# Side-chain swaps in a nanobody against a nitrogenase-associated protein

The nanobody covered a surface of helices and loops on a bacterial nitrogenase-associated protein, where greasy side chains lay beside acidic ones. All structures here were predicted, and the effects on binding were computed from them rather than measured.

Target sequence: MEVIIYVKPECKNNKKQVEMLQSKNHSVTEKNIFEEEWTKEKLRPFFQNQPLEKWHNPYAPRVKSGEISPKNWDEDQVLAEMIQDNYLIRRPLLQAGDRQDCGFDSDLALELMASADVDEVLVCHQAGKVCD

Starting nanobody: QVQLQESGGGLVQAGGSLRLSCTYSGQISSIRLLGWFRQAPGKERETVATIIVSSGRIQYADAVKGRFTISRDNAKDTVYLEMNSLKPEDTAVYYCASLIPIEIGLLEFNWGQGTQVTVSS

Co-folded model of the target and the binder:
């Protein structure tokens, strides 16, 4: 499957993540997260399936130093700050077909690791109910 | 540190059925994906069926869709593979596996010992 992954150049963990996806026969296109022209509209789809506290990168230099504390920011502020400081974007960002997600522990990442094509057999969206 | 124990393999005639079981133990809260994989002689290991722990999302290889069913019993910490309408082409060593985190942003497959399934004509 064709996968677009947004990474920090020369990051060892991001390089291992690309290799893992390639080992599952995905066609991986790496993009430099610092060279993208980000907008809120472009960023938001990568995070909408994640709780807000997981949108930012907790290891960003300004977060580690205590200069900023993103835990109290709303969605618009998180996205605006990510545009101004791309270190705040949680890595990697993933896109496969119509799906977008963030983090290599995301459901999209796990599905890509399990199989070459993302295909869906969802049992039920609610516990205790038989799905049609 | 997740330990996996498989059982249920064996010899069966074509058209027959088998149920594989895999009990997992240890730091099971760290498991992100559980699945069954197989390796036939001279071939690479391939995915058979998987469950994403957080969402319950299931995937099957095309070759087994409609014949195999993966399921999970949380009370017994066990994942099953129900194999029906078995074909000689299903002959392989079947492995239970889990994806667990080893570092921030990195996952690793943890494998069982494997169980032989042989389907005779």
């Amino acid at each position: 499957m064709e996968v677009i992954i947004y990474v920090k150049p020369e990051c060892k963990n991001n390089k291992k993540q690309v290799e893992m996806l390639q080992s599952k026969n995905h066609s991986v296109t790496e993009k430099n997260i610092f060279e993208e022209e980000w907008t809120k509209e472009k960023l938001r789809p990568f995070f909408q399936n994640q709780p807000l506290e997981k949108w930012h990168n907790p290891y960003a230099p300004r977060v580690k130093s205590g200069e900023i504390s993103p835990k109290n920011w709303d969605e618009d502020q998180v996205l605006a700050e990510m545009i101004q400081d791309n270190y705040l974007i949680r890595r990697p960002l993933l896109q496969a077909g119509d799906r977008q997600d963030c983090g290599f522990d995301s459901d999209l990442a796990l599905e890509l690791m399990a199989s070459a094509d993302v295909d869906e057999v969802l049992v039920c969206h609610q516990a205790g109910k038989v799905c049609d | 540190q997740v330990q996996l124990q498989e059982s249920g393999g064996g010899l069966v005639q074509a058209g027959g059925s088998l149920r594989l079981s895999c009990t997992y133990s240890g730091q099971i809260s760290s498991i992100r994906l559980l699945g069954w994989f197989r390796q036939a002689p001279g071939k690479e290991r391939e995915t058979v069926a998987t469950i994403i722990v957080s969402s319950g999302r299931i995937q099957y290889a095309d070759a087994v869709k409609g014949r195999f069913t993966i399921s999970r019993d949380n009370a017994k910490d066990t994942v099953y593979l129900e194999m029906n309408s078995l074909k000689p082409e299903d002959t392989a060593v079947y492995y239970c596996a889990s994806l667990i985190p080893i570092e921030i942003g990195l996952l690793e497959f943890n494998w069982g010992q494997g169980t032989q399934v042989t389907v005779s004509s």

Numbering runs sequentially along each chain, not by an antibody scheme. At the start, the binder's CDR1 rested on target L110 and A114, CDR2 met D107, L110 and E111, and CDR3 stretched from N13 and Q17 across to L110 and M113. Each step altered the template, meaning the best design so far, and was compared with it.

## Step 1: R57→P + L99→T + E103→D + I104→L

Binder R57 formed a salt bridge with target E111, and I104 leaned on Y59. L99 grazed target L110 and M113, and E103 grazed N13.

Predicted binding was weaker, and the swaps were dropped. No reliable pose emerged. Proline removes the charge and restricts the backbone, but any of the four swaps could have contributed.

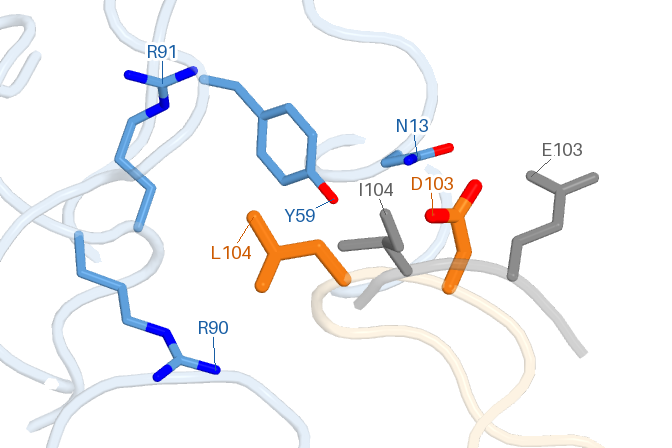
I104→L and E103→D overlaid on the template's pose near target N13, Y59, R90 and R91, with old side chains gray, new ones orange and target residues blue. These views use one predicted model apiece and draw its polar contacts as dashes; the discussion ignores those that don't recur across predictions.

## Step 2: Q59→H + L107→I

Binder Q59 skimmed target E111 and the loop from S115 to D119, while L107 lay against target L110.

The modelled interface was about as good as before, so the template stayed. In a shifted pose, H59 met target S115 and V121, and I107 met F104 and D105. Binder L33 left A114, suggesting an even trade of contacts.

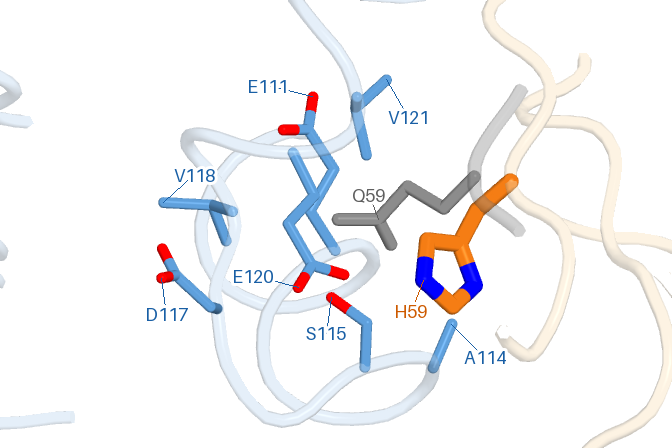
Q59→H near target E111, S115, V118 and V121.

## Step 3: T50→E + G105→V

Binder T50 sat against target A114, and the backbone of G105 hydrogen-bonded to target Q17.

The variant was predicted to bind more weakly and was discarded. Its pose was uncertain. A charge beside nonpolar A114 may have been costly, as may a branched side chain in place of flexible glycine.

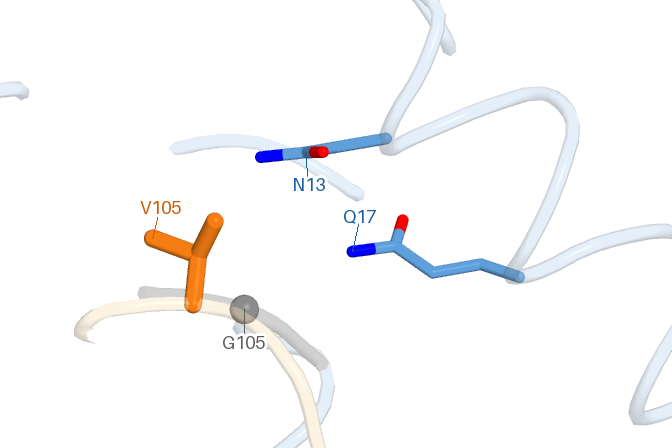
G105→V overlaid on the template's pose beside target N13 and Q17.

## Step 4: R57→N + E103→Q

Binder R57 paired with target E111, though it also lay near the like-charged R99. E103 only brushed target N13.

Predicted binding was essentially unchanged, and the template was retained. The pose moved, leaving N57 in faint contact with E111, while Q103 hydrogen-bonded to target N13 and the G128 backbone. These bonds may have offset the lost salt bridge.

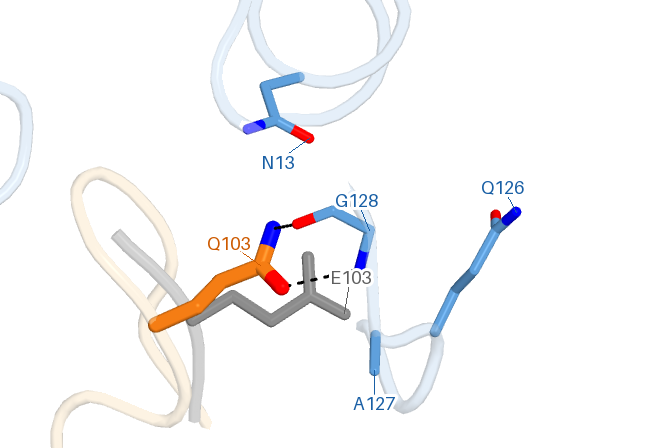
E103→Q near target N13, A127 and G128, with the old binder overlaid on the new pose.

## Step 5: G105→K + L107→Y

Binder G105 offered its backbone to target Q17, and L107 touched target L110.

The modelled interface improved, and this variant became the template. The binder repositioned, with Y107 spanning target F104 and L110, and K105 forming a salt bridge to target D105, albeit near positive R90. Binder S55 replaced S54 in hydrogen-bonding to target D107. A broad aromatic ring plausibly suited the greasy patch, though the two swaps could not be separated here.

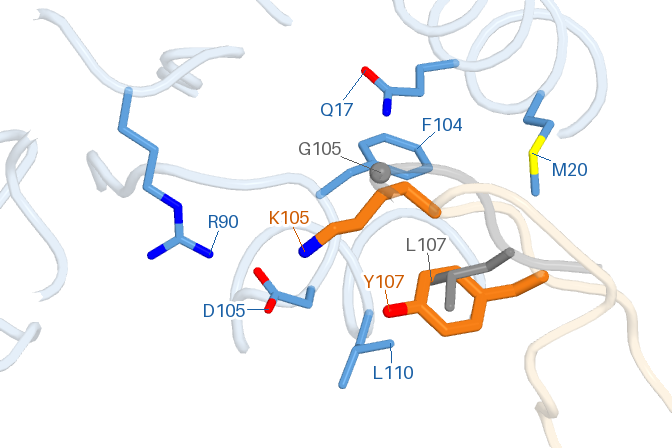
L107→Y and G105→K among target Q17, R90, F104, D105 and L110.

## Step 6: G56→A + I104→E

Binder G56 shared a backbone hydrogen bond with target C124, and I104 now only grazed target N13.

Predicted binding was stronger, and both swaps were carried forward. Yet A56 merely skimmed target L122 to C124, E104 brushed N13 and Y59, and binder K105 lost both its salt bridge and its proximity to R90. The contacts gave no clear explanation.

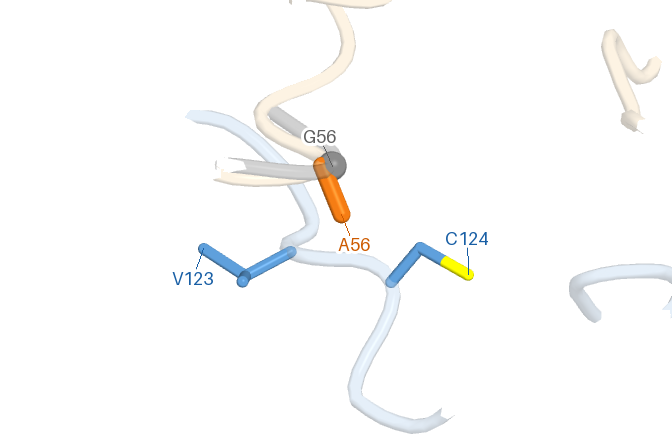
G56→A beside target V123 and C124.

## Step 7: I52→V

Binder I52 pressed against target D107, L110 and E111.

With this single swap the nanobody was predicted to bind more tightly, and V52 joined the template. Valine, one carbon smaller, kept only the contact with E111. It may have let CDR2 settle against the helix with less crowding.

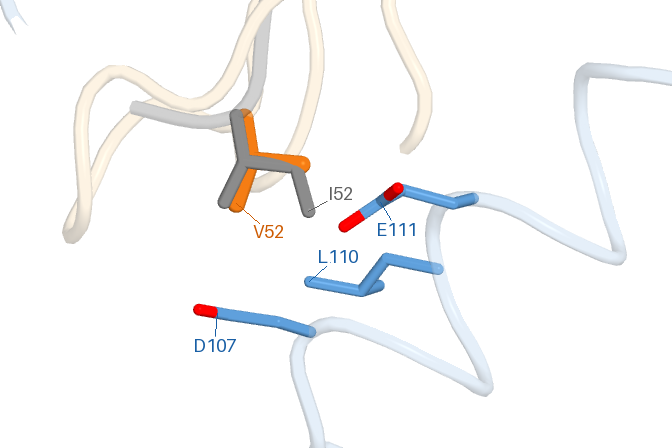
I52→V facing target D107, L110 and E111.

## Step 8: I58→V + P101→Q

Binder I58 lightly touched target L122, C124 and A127. P101 had no lasting partner on the target.

The modelled interface deteriorated sharply, and the pair was set aside. Neither new residue held a contact. The pose shifted, and binder Q59 lost its hydrogen bond to target E111 while E104 gained one to Y59. The harm may have been indirect, through loop shape.

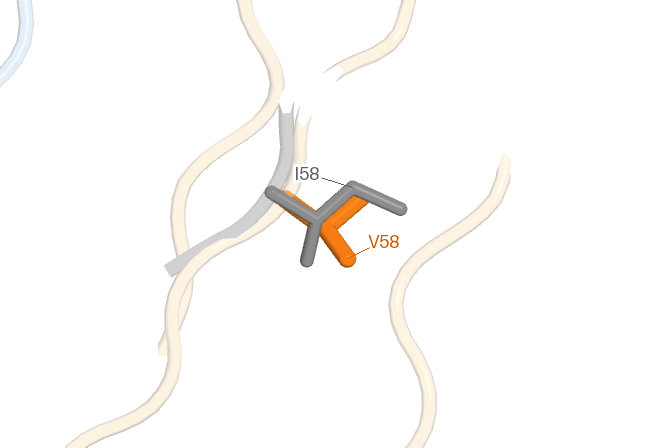
I58→V, with the old binder overlaid on the new pose and no target residue close enough to draw.

## Step 9: K105→G

Binder K105 was by now holding target Q17 through a backbone hydrogen bond.

Predicted binding was much weaker, so lysine stayed. Glycine made the same bond, and the contacts did not account for the drop. Added flexibility may have mattered in this particular template.

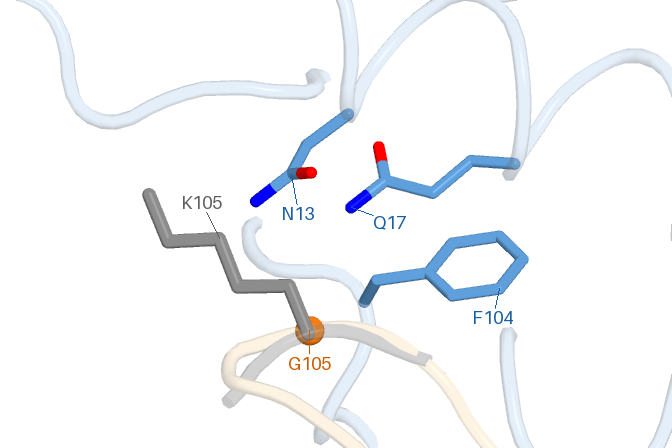
K105→G near target N13, Q17 and F104.

## Step 10: R57→N + E108→S

Binder R57 lay against target D107 and formed salt bridges with E111 and E120. E108 just reached target M20.

This variant was predicted to bind far more weakly and was dropped. In an altered pose, N57 kept a hydrogen bond to E111, S108 made no lasting contact, and binder Y107 left target M113. Arginine may have mattered more than in step 4, now that it served two acids, though E108→S could share the blame.

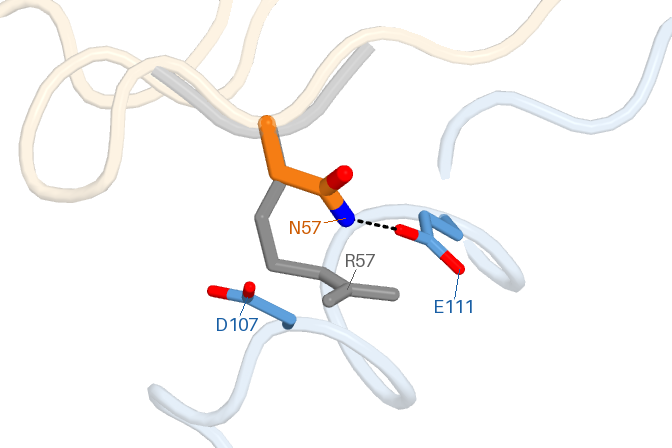
R57→N near target D107 and E111, with the old binder overlaid on the new pose.

## Step 11: E108→Q

Binder E108 had only its marginal contact with target M20.

The modelled interface deteriorated, and glutamate was kept. Q108 held no contact, while its neighbour Y107 gained a hydrogen bond to the target F104 backbone but lost M113. Since both replacements of E108 coincided with that loss, glutamate may have helped position the tyrosine.

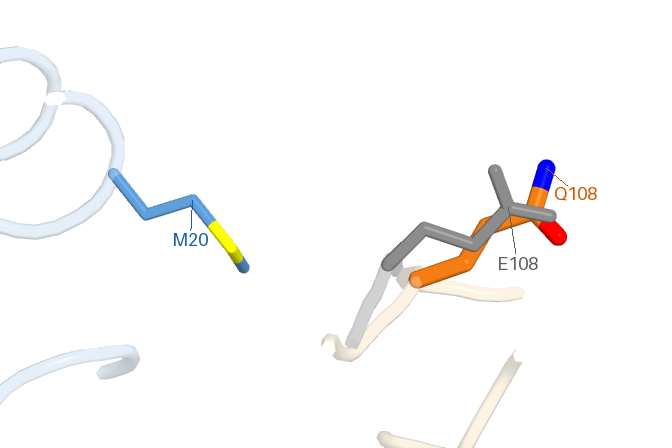
E108→Q beside target M20.

## Step 12: V52→L + S54→D + R57→K + L106→P

Binder V52 and R57 both engaged target E111, with R57 also reaching D107 and E120. S54 grazed target D107, and L106 rested on K16.

Predicted binding was far weaker, and the template stood. The complex could not be placed reliably. Crowding by leucine, lysine's shorter reach and a proline in CDR3 were all possible causes.

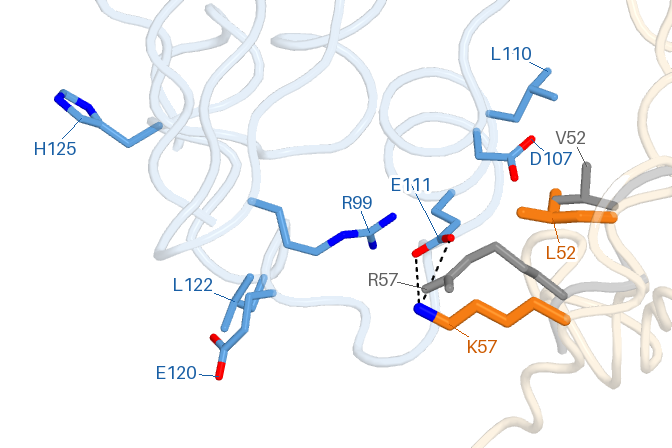
R57→K and V52→L near target D107, L110, E111 and E120.

## Step 13: S54→D + I58→V + P101→Q + K105→G

Binder S54 brushed target D107, I58 skimmed L122, C124 and A127, and P101 had no steady partner. The K105 backbone bonded to target Q17.

The combination was predicted to bind more tightly and became the template. V58 now nestled against target V123, binder R57 gained L122, and L106 gained N13. G105 kept the Q17 bond, while D54 and Q101 held no contacts.

Three of these swaps had hurt in steps 8 and 9, so their effects evidently depended on context. D54 might have reshaped CDR2, but it was never tested alone.

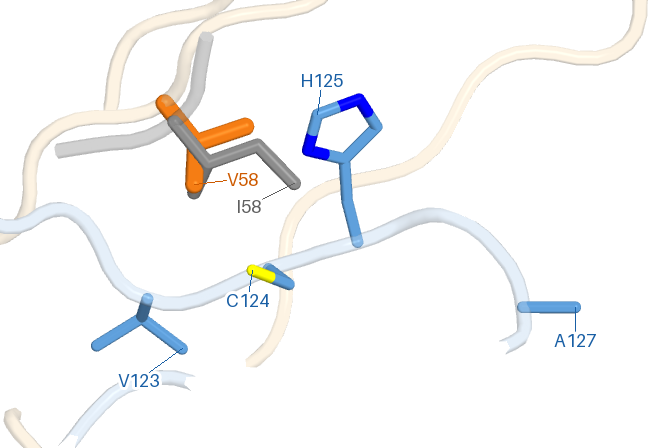
I58→V beside target V123, C124, H125 and A127.

## Step 14: R57→M

Binder R57 lay along target D107 and L122 and kept its salt bridge to E111.

The modelled interface deteriorated severely, and arginine stayed. No dependable pose was found. Methionine is long but uncharged, so this single swap suggested that the charged tip mattered on this acidic patch, despite nearby target R99.

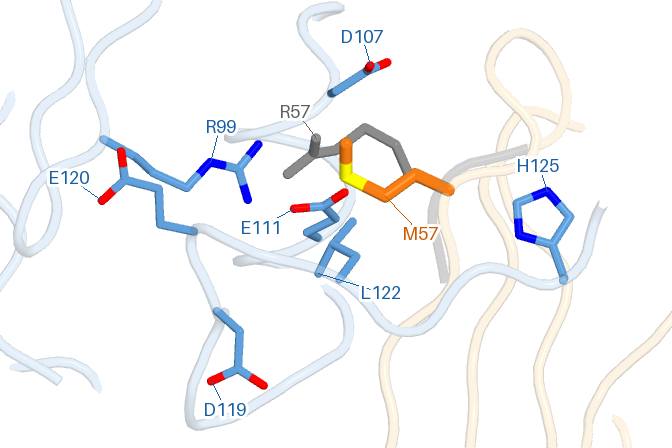
R57→M overlaid on the template's pose near target R99, D107, E111 and L122.

## Step 15: R57→I + L99→Y

Binder R57 held target D107, E111 and L122, while L99 sat against L110 and M113.

Predicted binding was again much weaker, and neither swap was kept. The pose was unresolved. Isoleucine could not supply a salt bridge, and tyrosine may have been too bulky for leucine's place.

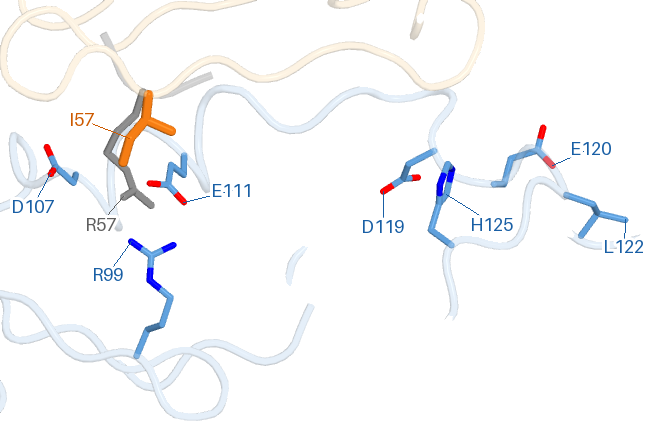
R57→I near target R99, D107, E111 and L122.

## Step 16: V58→F + Y107→L

Binder V58 touched target V123, and Y107 covered M20, F104, L110 and M113.

The variant was predicted to bind much more weakly and was discarded. L107 no longer reached M113, and F58 met target C124 and C131. As the pose shifted, binder Q59 lost its packing against E111 and V118. The larger residue may have displaced CDR2 while the smaller one left the greasy patch less covered.

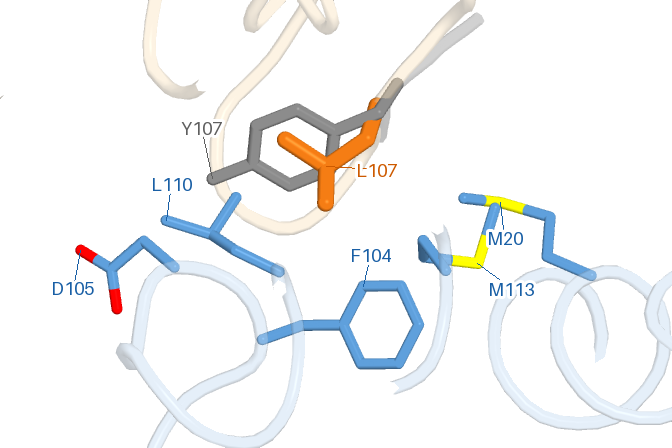
Y107→L among target M20, F104, L110 and M113.

## Step 17: I51→T + V52→P + L99→N + F109→Y

Binder I51 grazed target H125, and V52 touched E111. L99 and F109 together covered target M20, L110, M113 and A114.

Predicted binding was far weaker, leaving the template in place. No trustworthy pose resulted. Polar groups probably suited the nonpolar patch poorly, although proline could also have distorted CDR2.

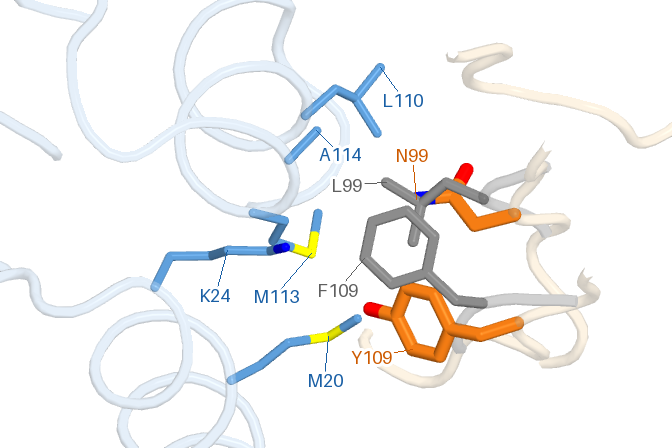
F109→Y and L99→N overlaid on the template's pose near target M20, L110, M113 and A114.

## Step 18: V52→I + A56→G + E104→I + Y107→L

These swaps restored starting residues. Binder V52 touched target E111, A56 had no steady contact, E104 brushed N13 and Y59, and Y107 covered M20, F104, L110 and M113.

The modelled interface deteriorated, and the reversions were dropped. I52 again pressed on target D107 and L110, L107 lost M20 and M113, and G56 and I104 made only light contacts. This fitted the earlier hints favoring valine and tyrosine, without isolating either.

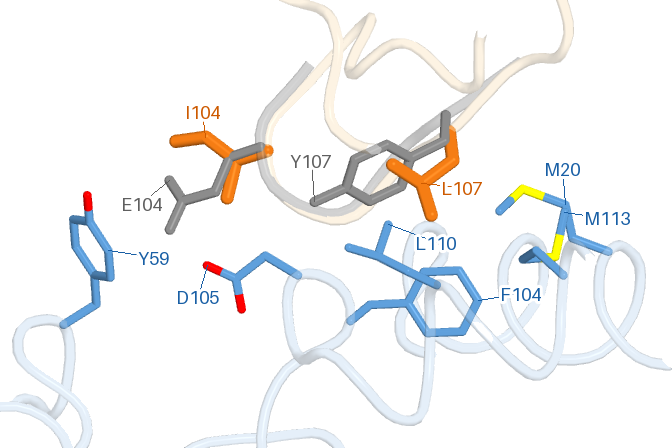
Y107→L and E104→I near target M20, Y59, F104, L110 and M113.

## The resulting design

The template from step 13 was the best overall, with a confidently modelled interface and far stronger predicted binding than the start. It carried I52→V + S54→D + G56→A + I58→V + P101→Q + I104→E + L107→Y.

Final nanobody: QVQLQESGGGLVQAGGSLRLSCTYSGQISSIRLLGWFRQAPGKERETVATIVVDSARVQYADAVKGRFTISRDNAKDTVYLEMNSLKPEDTAVYYCASLIQIEEGLYEFNWGQGTQVTVSS

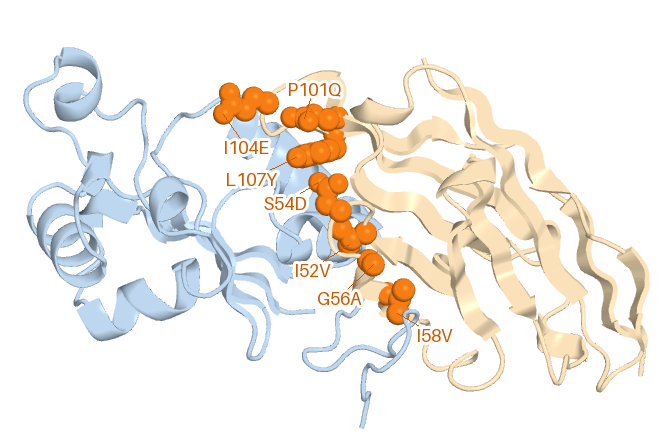
The final complex, with the target pale blue, the binder pale orange and side chains that differ from the start as orange spheres.

## What this target wants from a binder

The predictions favored broad hydrophobic cover over target M20, F104, L110, M113 and A114, supplied by binder L33, L99, Y107 and F109. Beside it, binder L106 rested on target N13 and K16, and the backbone at 105 bonded to Q17.

On the acidic side, they favored arginine at binder 57 to pair with target E111, supported by hydrogen bonds from S55 to D107 and Q59 to E111, and by a salt bridge from K65 to D119. Compact valine was preferred at binder 52, and valine at 58 fitted against target V123 in the final combination.

The predictions argued against removing the charge at binder 57 in the later templates, or replacing E108. Less certainly, because the swaps came in groups, they disfavored shrinking Y107, adding bulk at 52 or 58, placing polar groups at 99 or 109, and introducing prolines at contact positions. Swaps that looked harmful separately could still be favored together, so each preference was tied to its template.